# Reshaping a nanobody against a class I SAM-dependent methyltransferase

The target was a class I SAM-dependent methyltransferase, a member of an enzyme family that transfers methyl groups from S-adenosylmethionine.

Target sequence, possibly one domain of the protein: MSEDSLQKLFGNIDIYLFDQLLKGRLIPGMRVLDAGCGSGRNLVYFLRNGYEVFGVDQSEEAIGEVRKLASVLAPHLPANNFRVEPVEQMSFGTEANSQQQTVNGKATSAPAGAEEKNASEAFDVVISSAVLHFARDEEQWQAMIDEMWRVLRPGGIFFARLASTIGMEDRIELIEGRRFHLPDGSDRFLVDEAMLRRVTATAGGKFIEPIKTTVVENLRAMTTWVVKK

Starting binder, a 117-residue nanobody: QVQLQESGGGLVQPGGSLRLSCAASGSGIRVDLMGWYRQAPGKQRELVAAINSGLIPRYADSVKGRFTISRDNAKNTVYLQMNSLKPEDTAVYYCTADLYHEERIYWGQGTQVTVSS

Co-folded model of the target and the binder:
């Protein structure tokens, strides 16, 4: 009974993403992209509470499920807000996306130019929760970052949770590059603190909270990475 | 949200065989890694074997050549074929699942395997 009230409101939201809500950084009316959204575990609260919600995932089944979830919780949102696409190549903010905008009584974009480019950086918040550690190599990892940064509005928030080497240095085994064998039997792309600081600086971003890491049973480390564009 | 149902444990003589199975269920789950851990009395829990969705297995050194992990992706079910069992294989065996886009490890309730003459 009472377990329904919190689960109903938030679903299985990442607790560190929920922390951003508690800090007042995410407010109704914001445009929120979940890049690698799965079946929408992070999206229930945003769908219920006046956010413009978007998602991409490579899984056709997952996108079908999040579209169904959205049709119940936020029926006014277009199904095309949720797309079967890889994170490193999203259609949001492209010319094709701009020309698909229909007018249901609403204004169209301004004429082309600098304002058109700025409009393609549409999201107030980009979420990457448990996605980046599936990168096969640094090139794919960086391509995913570049796409998520591209669609993030200046002054917007990039929120990520990803596996890292932090606190696990003596328990992981290097395969090649930044891919490691973990004690849980998985192979993952792992970042370290120096990499996150370098990538943040190179993109011109700023940390809005310290890098935080949780080591789980000496099997994995999950790192929270929250930056502003 | 995810439930893991283990089966197949029991009592067996040294040199014998057992087959464990474990099915993961839940709405909309996409399972990346499935595996087996074991914990003997007075010992730390240890990885026995794991297998990813691409069917690539990894084994603890102590079970290589005797145990075989396999997986049916359509059923989200993992199997552990345990051959040439030894008394030191006696433990509670736990099934695990990792999902895509989630950070937590899901654990089964465990099934007892006892190897005794």
């Amino acid at each position: 009974m009472s377990e329904d009230s919190l689960q109903k409101l938030f679903g299985n939201i990442d607790i560190y993403l929920f922390d951003q809500l508690l800090k007042g950084r995410l407010i109704p009316g914001m445009r929120v992209l979940d890049a690698g959204c799965g079946s929408g575990r992070n999206l229930v609260y945003f769908l219920r509470n006046g956010y413009e919600v978007f998602g991409v995932d490579q899984s056709e089944e997952a996108i079908g499920e999040v579209r169904k979830l959205a049709s119940v919780l936020a029926p006014h949102l277009p199904a095309n807000n949720f797309r079967v696409e890889p994170v490193e190549q999203m259609s949001f903010g492209t010319e094709a996306n701009s020309q698909q905008q229909t007018v249901n009584g609403k204004a169209t974009s301004a004429p082309a130019g600098a304002e058109e480019k700025n409009a393609s950086e549409a999201f107030d918040v980009v979420i990457s929760s448990a996605v980046l550690h599936f990168a096969r190599d640094e090139e794919q990892w960086q391509a995913m970052i570049d796409e998520m940064w591209r669609v993030l509005r200046p002054g917007g928030i990039f929120f990520a949770r990803l596996a890292s080497t932090i606190g696990m240095e003596d328990r992981i085994e290097l395969i090649e590059g930044r891919r490691f064998h973990l004690p849980d039997g998985s192979d993952r792309f792992l970042v370290d603190e120096a990499m996150l600081r370098r990538v943040t600086a190179t993109a011109g971003g700023k940390f809005i909270e310290p890098i935080k890491t949780t080591v789980v049973e000496n099997l994995r480390a999950m790192t929270t990475w929250v930056v502003k564009k | 949200q995810v439930q893991l149902q283990e089966s197949g444990g029991g009592l067996v003589q040294p040199g014998g065989s057992l087959r464990l199975s474990c099915a993961a269920s839940g709405s909309g789950i996409r399972v990346d890694l499935m595996g087996w851990y074991r914990q003997a009395p007075g010992k730390q829990r240890e990885l026995v074997a794991a297998i990813n969705s691409g069917l690539i297995p990894r084994y603890a050194d102590s079970v290589k050549g005797r145990f075989t992990i396999s997986r049916d992706n359509a059923k989200n079910t993992v199997y552990l074929q345990m051959n040439s069992l030894k008394p030191e294989d006696t433990a509670v065996y736990y099934c695990t699942a990792d999902l895509y886009h989630e950070e937590r490890i899901y654990w089964g309730q465990g099934t007892q395997v006892t190897v005794s003459s």

The site spanned loops, strands and helices of the target. It mixed acidic residues (Asp14, Asp57, Asp184) with basic ones (Arg41, Arg161, Arg188, Arg220), and included nonpolar surface at Val131 and Phe134. Numbering is sequential along each chain and follows no antibody scheme.

Every structure and binding effect described here was computed by a predictive model, and none was measured. A script chose the substitutions, making each mutant from the parent, meaning the best design up to that point.

## p.Leu33Arg and p.Glu103Trp

Combining p.Leu33Arg in CDR1 with p.Glu103Trp in CDR3 was predicted to impair binding severely. In the parent, Leu33 lay against target residues Asp184 to Ser186, and the binder's Glu103 formed a salt bridge with target Arg161. The mutant could not be placed reliably, so its contacts were unknown. Lost packing, lost charge pairing or added bulk could each have contributed.

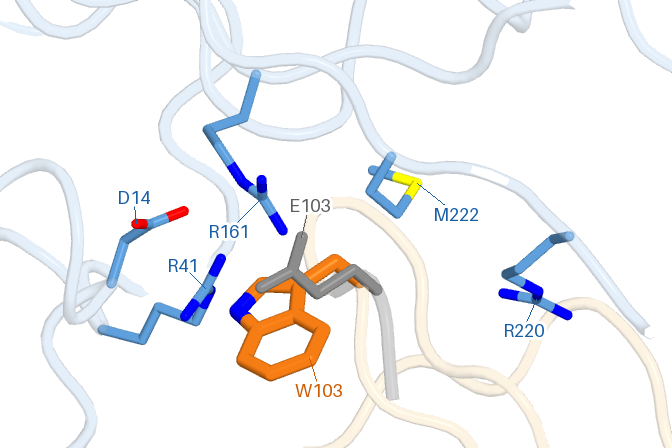
The binder's p.Glu103Trp is shown with the old side chain in gray, the new one in orange, and target residues including Arg161 and Met222 in blue. Throughout, dashed lines are the polar contacts of just the one model drawn; the discussion ignores those that don't recur across predictions.

## p.Leu33Thr, p.Tyr100Val and p.Glu103Gln

The mutant carrying p.Leu33Thr, p.Tyr100Val and p.Glu103Gln scored far below the parent. Its Thr33 touched only Ser186 of the target, while Val100 in CDR3 still met target Phe134, as the tyrosine had. Its Gln103 hydrogen-bonded to target Asp14, Ser129 and Arg161 but could not form a salt bridge. Neutral hydrogen bonds may have been a poor exchange for the charge pair, although the two smaller side chains were also suspects.

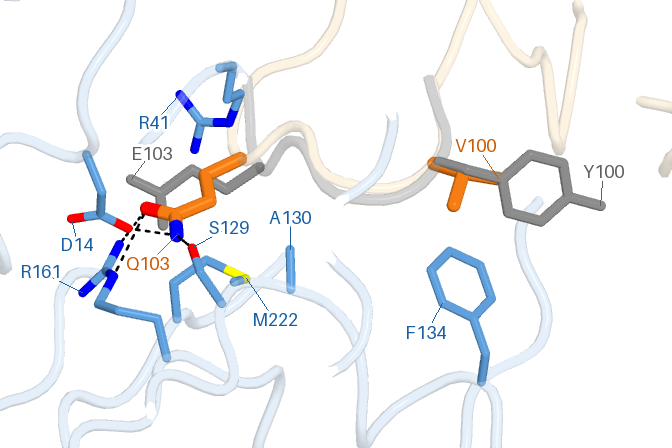
The binder's p.Glu103Gln and p.Tyr100Val are shown with target Asp14, Ser129, Phe134 and Arg161.

## p.Gly28Ile and p.Arg104Tyr

With p.Gly28Ile in CDR1 and p.Arg104Tyr in CDR3, the predicted effect was neutral, and the parent was kept. The binder lost a backbone hydrogen bond from Gly28 to target Ser39 and a glancing contact from Arg104 to target Arg220. Neither new residue engaged the target steadily, but the binder's Ile29 settled against target Glu61 and Ala62, perhaps compensating.

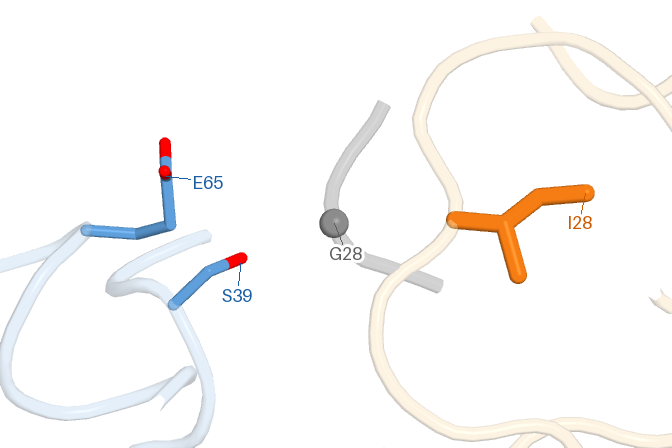
The binder's p.Gly28Ile is shown with target Ser39 and Glu65.

## p.Val31Ile and p.Asp32Glu

The CDR1 pair p.Val31Ile and p.Asp32Glu was predicted to improve binding, and this mutant became the parent. Binder position 31 had no stable contact before or after. Like the aspartate it replaced, Glu32 rested on target Phe134 and paired with target Arg188.

Elsewhere, the binder's Arg58 gained a hydrogen bond to the backbone of target Ser186, its Asp98 lost a salt bridge to target Arg188, and its Ile105 left target Leu219. The longer glutamate may have reached its partner more comfortably, but the contacts did not clearly explain the gain.

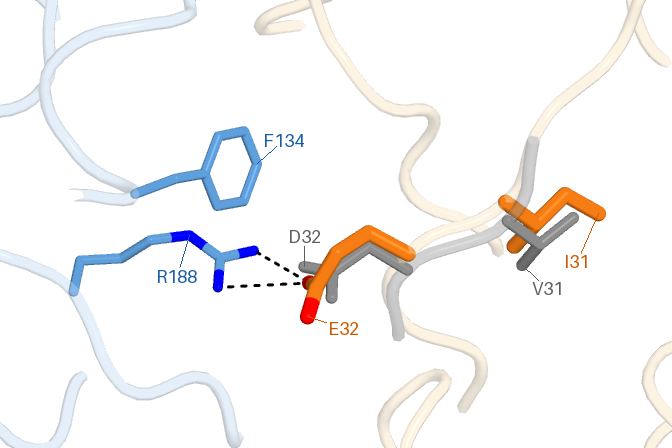
The binder's p.Asp32Glu and p.Val31Ile are shown with target Phe134 and Arg188.

## p.Leu33Val and p.Asp98Arg

Pairing p.Leu33Val with p.Asp98Arg in CDR3 had a strongly negative predicted effect. The parent's Leu33 covered target Gly185 and Ser186, and its Asp98 paired with target Arg220 despite lying near the target's acidic Asp184. No dependable arrangement emerged for the mutant. An arginine facing target Arg188 and Arg220 was plausibly repelled, though shortening the leucine may also have mattered.

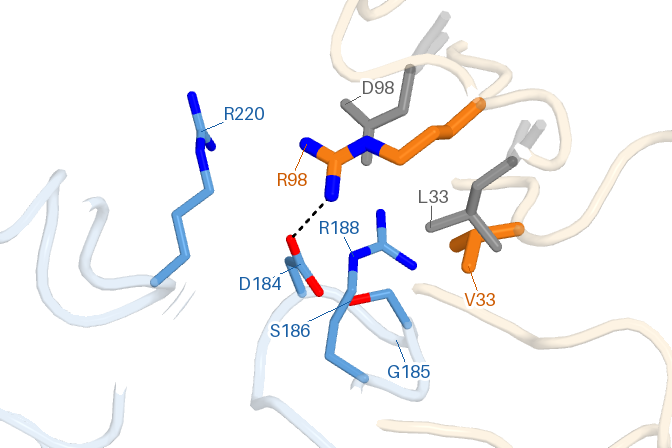
The binder's p.Asp98Arg and p.Leu33Val are shown with target Asp184, Gly185, Ser186, Arg188 and Arg220.

## p.Arg30Tyr, p.Leu33Ile and p.Tyr100His

A nanobody with p.Arg30Tyr, p.Leu33Ile and p.Tyr100His was predicted to bind much more weakly. In CDR1, Arg30 had formed a salt bridge with target Asp57 and a hydrogen bond with target Ser59, whereas the uncharged tyrosine found no lasting partner. The binder's Ile33 kept target Ser186 but lost Gly185, and its His100 lay on target Ala130 instead of Phe134. With all three positions disturbed, the loss could not be assigned to one.

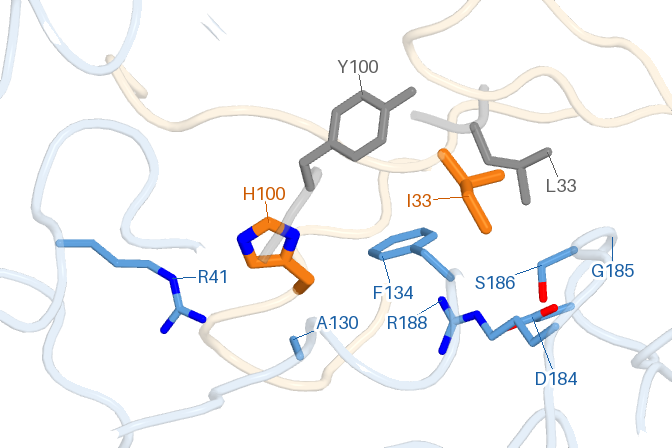
The binder's p.Leu33Ile and p.Tyr100His are shown with target Ala130, Phe134, Gly185 and Ser186.

## p.Asp98Glu and p.His101Tyr

The CDR3 mutant with p.Asp98Glu and p.His101Tyr scored above the parent and replaced it. Its Glu98 formed salt bridges with both Arg188 and Arg220 of the target, where the parent's shorter aspartate reached only Arg220.

The binder's His101 had hydrogen-bonded to target Gly36, Arg41 and Asp57. Tyrosine gave up those bonds and nestled against target Gly36, Asp57, Val131 and Phe134. CDR1 also gained hydrogen bonds to target Glu61 and Glu65. Longer acidic reach and broader aromatic packing were both plausible contributors.

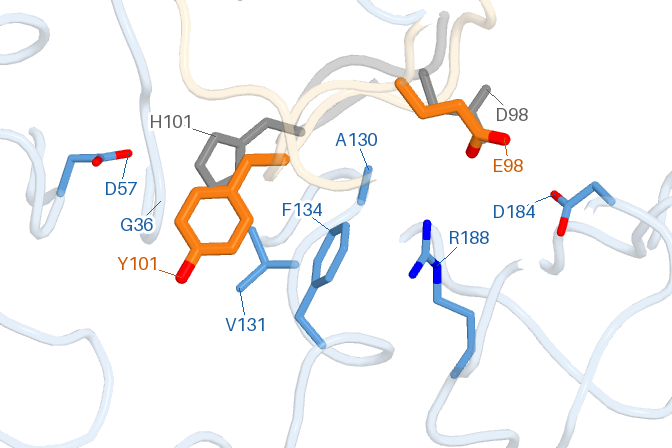
The binder's p.His101Tyr and p.Asp98Glu are shown with target Gly36, Asp57, Val131, Phe134 and Arg188.

## p.Gly54Asp and p.Ile105Ser

Introducing p.Gly54Asp in CDR2 and p.Ile105Ser in CDR3 left predicted binding about the same, so the parent stayed. Binder position 54 made no steady contact as either residue. At binder position 105, serine lost the isoleucine's packing against target Arg220, and some contacts elsewhere slipped too, apparently at little cost.

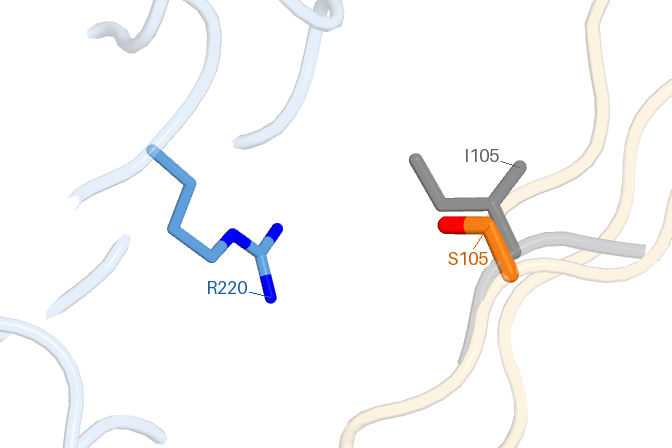
The binder's p.Ile105Ser is shown with target Arg220.

## p.Glu102Gln, p.Arg104Gly and p.Ile105Ser

Together, p.Glu102Gln, p.Arg104Gly and p.Ile105Ser in CDR3 had a positive predicted effect, and all were carried forward. The binder's Gln102 leaned on target Arg41 just as the glutamate had. Its Gly104 and Ser105 had no regular partners, and target Arg220 lost both the isoleucine contact and a hydrogen bond with the backbone of binder Glu103.

No new contact accounted for the gain. Since p.Ile105Ser had already appeared in a neutral mutant, the other substitutions may have helped, perhaps through loop shape or charge distribution.

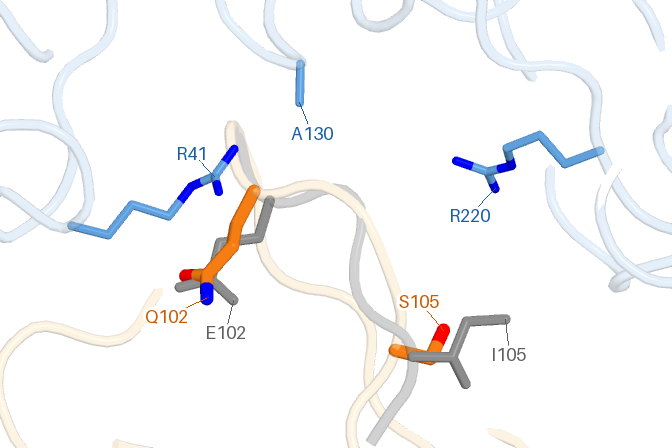
The binder's p.Glu102Gln and p.Ile105Ser are shown with target Arg41, Ala130 and Arg220.

## p.Glu32Asp and p.Tyr101His

Restoring two starting residues through p.Glu32Asp and p.Tyr101His was predicted to impair binding. The contacts hardly moved: the binder's Asp32 still met target Phe134 and Arg188, while its His101 touched target Gly36, Val131 and Phe134 and hydrogen-bonded to Asp57. The larger side chains may simply have fitted the same partners better, in keeping with the earlier gains.

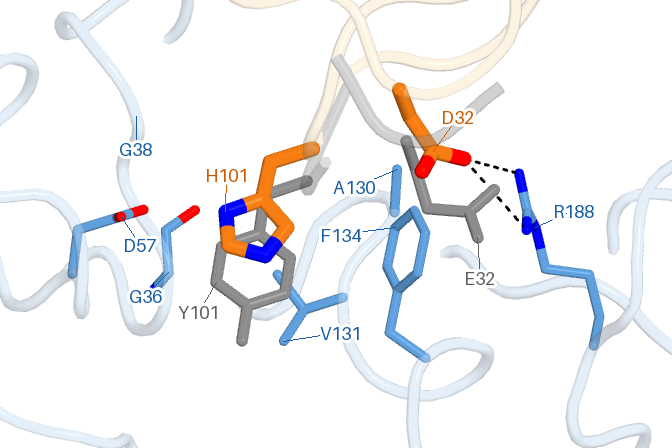
The binder's p.Tyr101His and p.Glu32Asp are shown with target Gly36, Asp57, Val131, Phe134 and Arg188.

## p.Ser27Ala and p.Tyr100Glu

With p.Ser27Ala in CDR1 and p.Tyr100Glu in CDR3, the mutant scored far below the parent. The binder's Ser27 had only grazed the target, and alanine made no steady contact, while neighboring Gly28 lost its bond to target Ser39. Binder Glu100 remained against target Phe134, but a carboxylate was probably a poor replacement for an aromatic ring on that nonpolar surface.

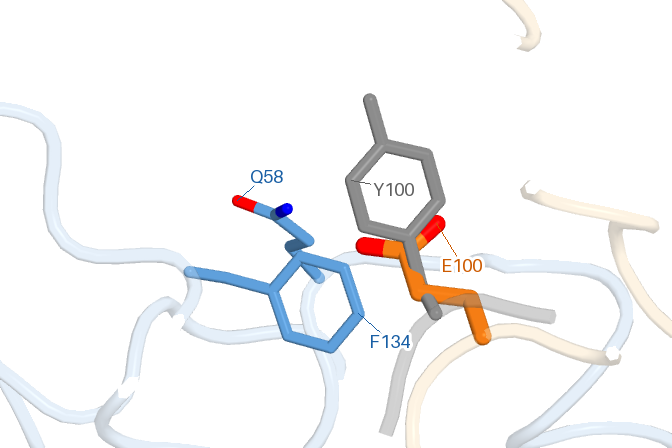
The binder's p.Tyr100Glu is shown with target Gln58 and Phe134.

## p.Ser27Asp, p.Arg30Gly and p.Leu33Met

The predicted effect of p.Ser27Asp, p.Arg30Gly and p.Leu33Met, all in CDR1, was strongly negative. The modelled complex was too uncertain to read contacts from. Glycine could not have preserved the salt bridge from binder Arg30 to target Asp57. The new acid near target Glu61 and Glu65, or altered packing on target Gly185 and Ser186, may have added to the loss.

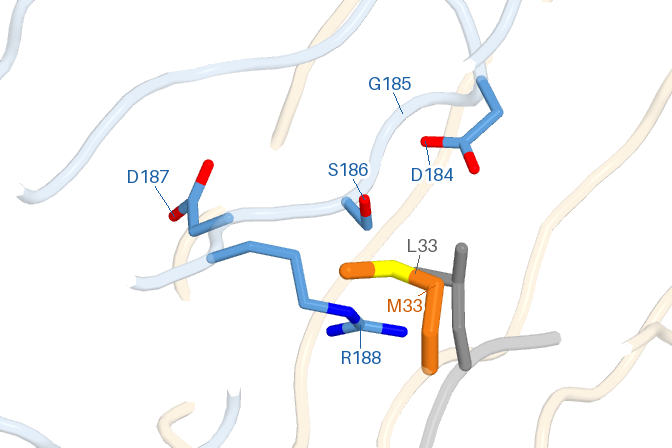
The binder's p.Leu33Met is shown with target residues Asp184 through Arg188.

## p.Tyr100Leu and p.Tyr101Asp

Replacing adjacent CDR3 rings through p.Tyr100Leu and p.Tyr101Asp gave a mutant predicted to bind far more weakly. Its Leu100 merely brushed target Ala130 and Phe134. Its Asp101 formed a salt bridge with target Arg41 but abandoned the tyrosine's packing partners, and binder Arg30 lost its pairing with target Asp57. The new polar contacts apparently could not make up for these losses.

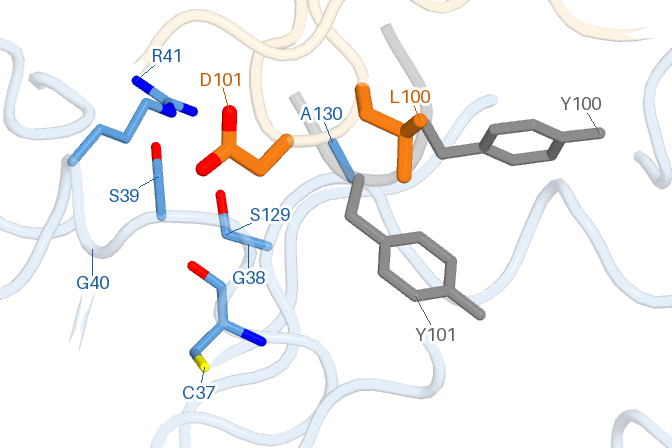
The binder's p.Tyr101Asp and p.Tyr100Leu are shown with target Gly38, Ser39, Arg41 and Ala130.

## p.Ser27Asp, p.Arg58Asn and p.Leu99Phe

The combination of p.Ser27Asp, p.Arg58Asn and p.Leu99Phe scored below the parent. In CDR2, Arg58 had lain along target His181 and Gly185, bonded to the target backbone at Leu182 and Ser186, and paired with target Asp187. The short, neutral asparagine only skimmed that stretch. Binder positions 27 and 99 made marginal contact before and after, so losing the arginine was the likeliest cause.

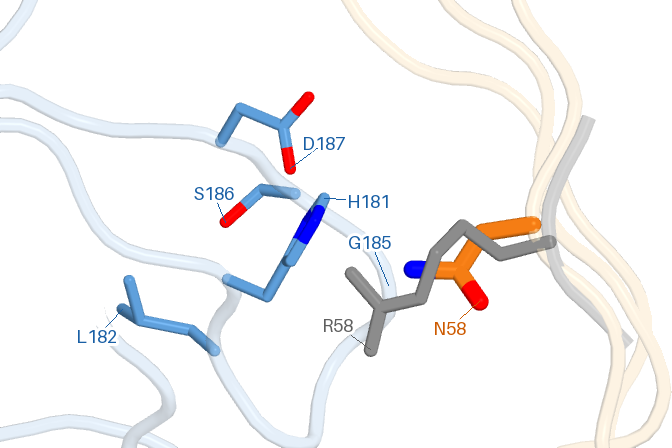
The binder's p.Arg58Asn is shown with target His181, Leu182, Gly185, Ser186 and Asp187.

## p.Tyr101Trp and p.Glu103Tyr

Enlarging two CDR3 side chains with p.Tyr101Trp and p.Glu103Tyr was predicted to impair binding greatly. The binder's Trp101 kept the tyrosine's partners, added target Gly38 and Ala130, and hydrogen-bonded to target Arg41 and Asp57. Its Tyr103 stayed against target Arg161 and Met222 but lost the salt bridge. That missing charge may have outweighed the extra contacts, or the tryptophan may itself have fitted poorly.

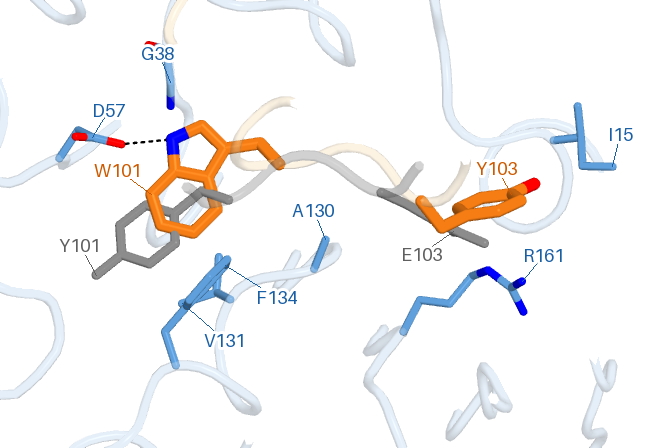
The binder's p.Tyr101Trp and p.Glu103Tyr are shown with target Asp57, Val131, Phe134 and Arg161.

## p.Gly28Phe and p.Tyr101Ser

For p.Gly28Phe with p.Tyr101Ser, the predicted effect was large and negative. The binder's Phe28 traded backbone hydrogen bonds for packing against target Ser39, Glu61, Ala62 and Glu65. Its Ser101 hydrogen-bonded to target Gly36 and Arg41 but no longer reached Val131 or Phe134. An earlier parent had tolerated isoleucine at position 28, which pointed tentatively to the lost tyrosine ring.

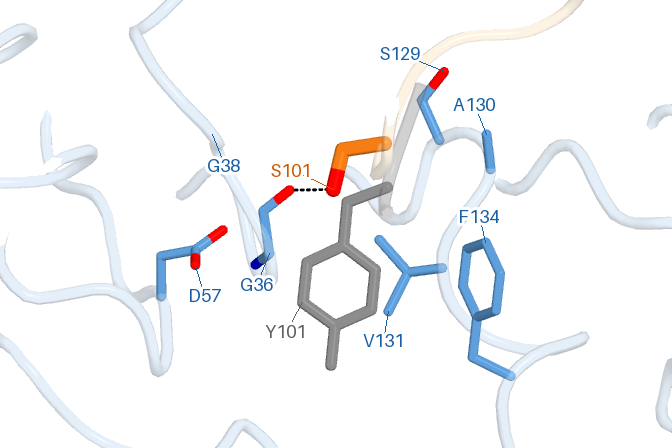
The binder's p.Tyr101Ser is shown with target Gly36, Asp57, Val131 and Phe134.

## p.Gly28Asn and p.Arg30Lys

The CDR1 mutant with p.Gly28Asn and p.Arg30Lys was predicted to bind more weakly than the parent. Its Asn28 touched target Glu61 but lacked the glycine's backbone hydrogen bonds. Its Lys30, although still positive, held neither Asp57 nor Ser59 of the target. This suggested that arginine's reach and branched tip mattered beyond its charge.

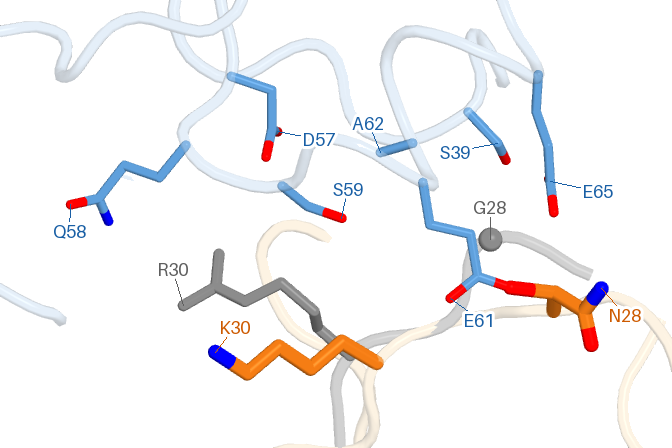
The binder's p.Gly28Asn and p.Arg30Lys are shown with target Ser39, Asp57, Ser59 and Glu61.

## The resulting nanobody

The best design carried p.Val31Ile, p.Asp32Glu, p.Asp98Glu, p.His101Tyr, p.Glu102Gln, p.Arg104Gly and p.Ile105Ser. It scored far above the starting nanobody, and its interface was predicted with confidence.

Final sequence: QVQLQESGGGLVQPGGSLRLSCAASGSGIRIELMGWYRQAPGKQRELVAAINSGLIPRYADSVKGRFTISRDNAKNTVYLQMNSLKPEDTAVYYCTAELYYQEGSYWGQGTQVTVSS

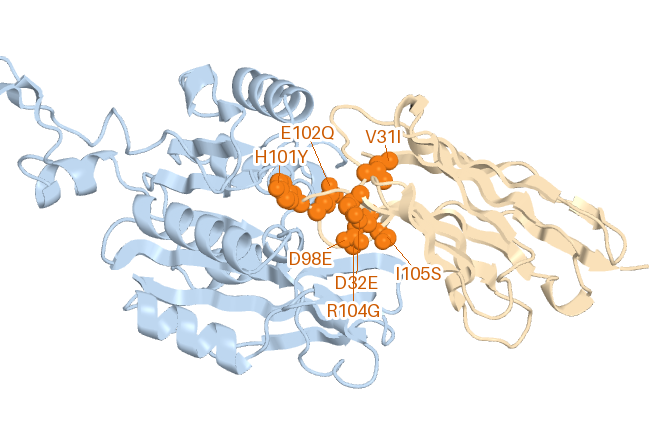
The whole final complex is shown with the target in pale blue, the binder in pale orange, and side chains that differ from the start as orange spheres.

## What this target wants from a binder

The predictions favored an aromatic pair in CDR3, with Tyr100 on target Phe134 and Tyr101 against target Gly36, Asp57, Val131 and Phe134. Around it, they favored long side chains that complemented the target's charges. The binder's Glu32 and Glu98 shared target Arg188, its Glu98 also reached target Arg220, and its Glu103 paired with target Arg161. Binder Arg30 and Arg58 met target Asp57 and Asp187, respectively.

Leucine was the preferred residue at binder position 33, against target Gly185 and Ser186. The framework's Arg45 and Leu47 also contacted the target but were never varied, while binder positions 54, 104 and 105 appeared tolerant of change.

The predictions argued against removing the binder's acid at 103, reversing the charge at 98, or replacing Arg30, Leu33, Arg58 or either tyrosine of the pair, even with similar residues. Because substitutions always came in groups, these preferences remained inferences from recurring patterns. Extra contacts alone were a poor guide, since several mutants gained hydrogen bonds and still scored far below their parent.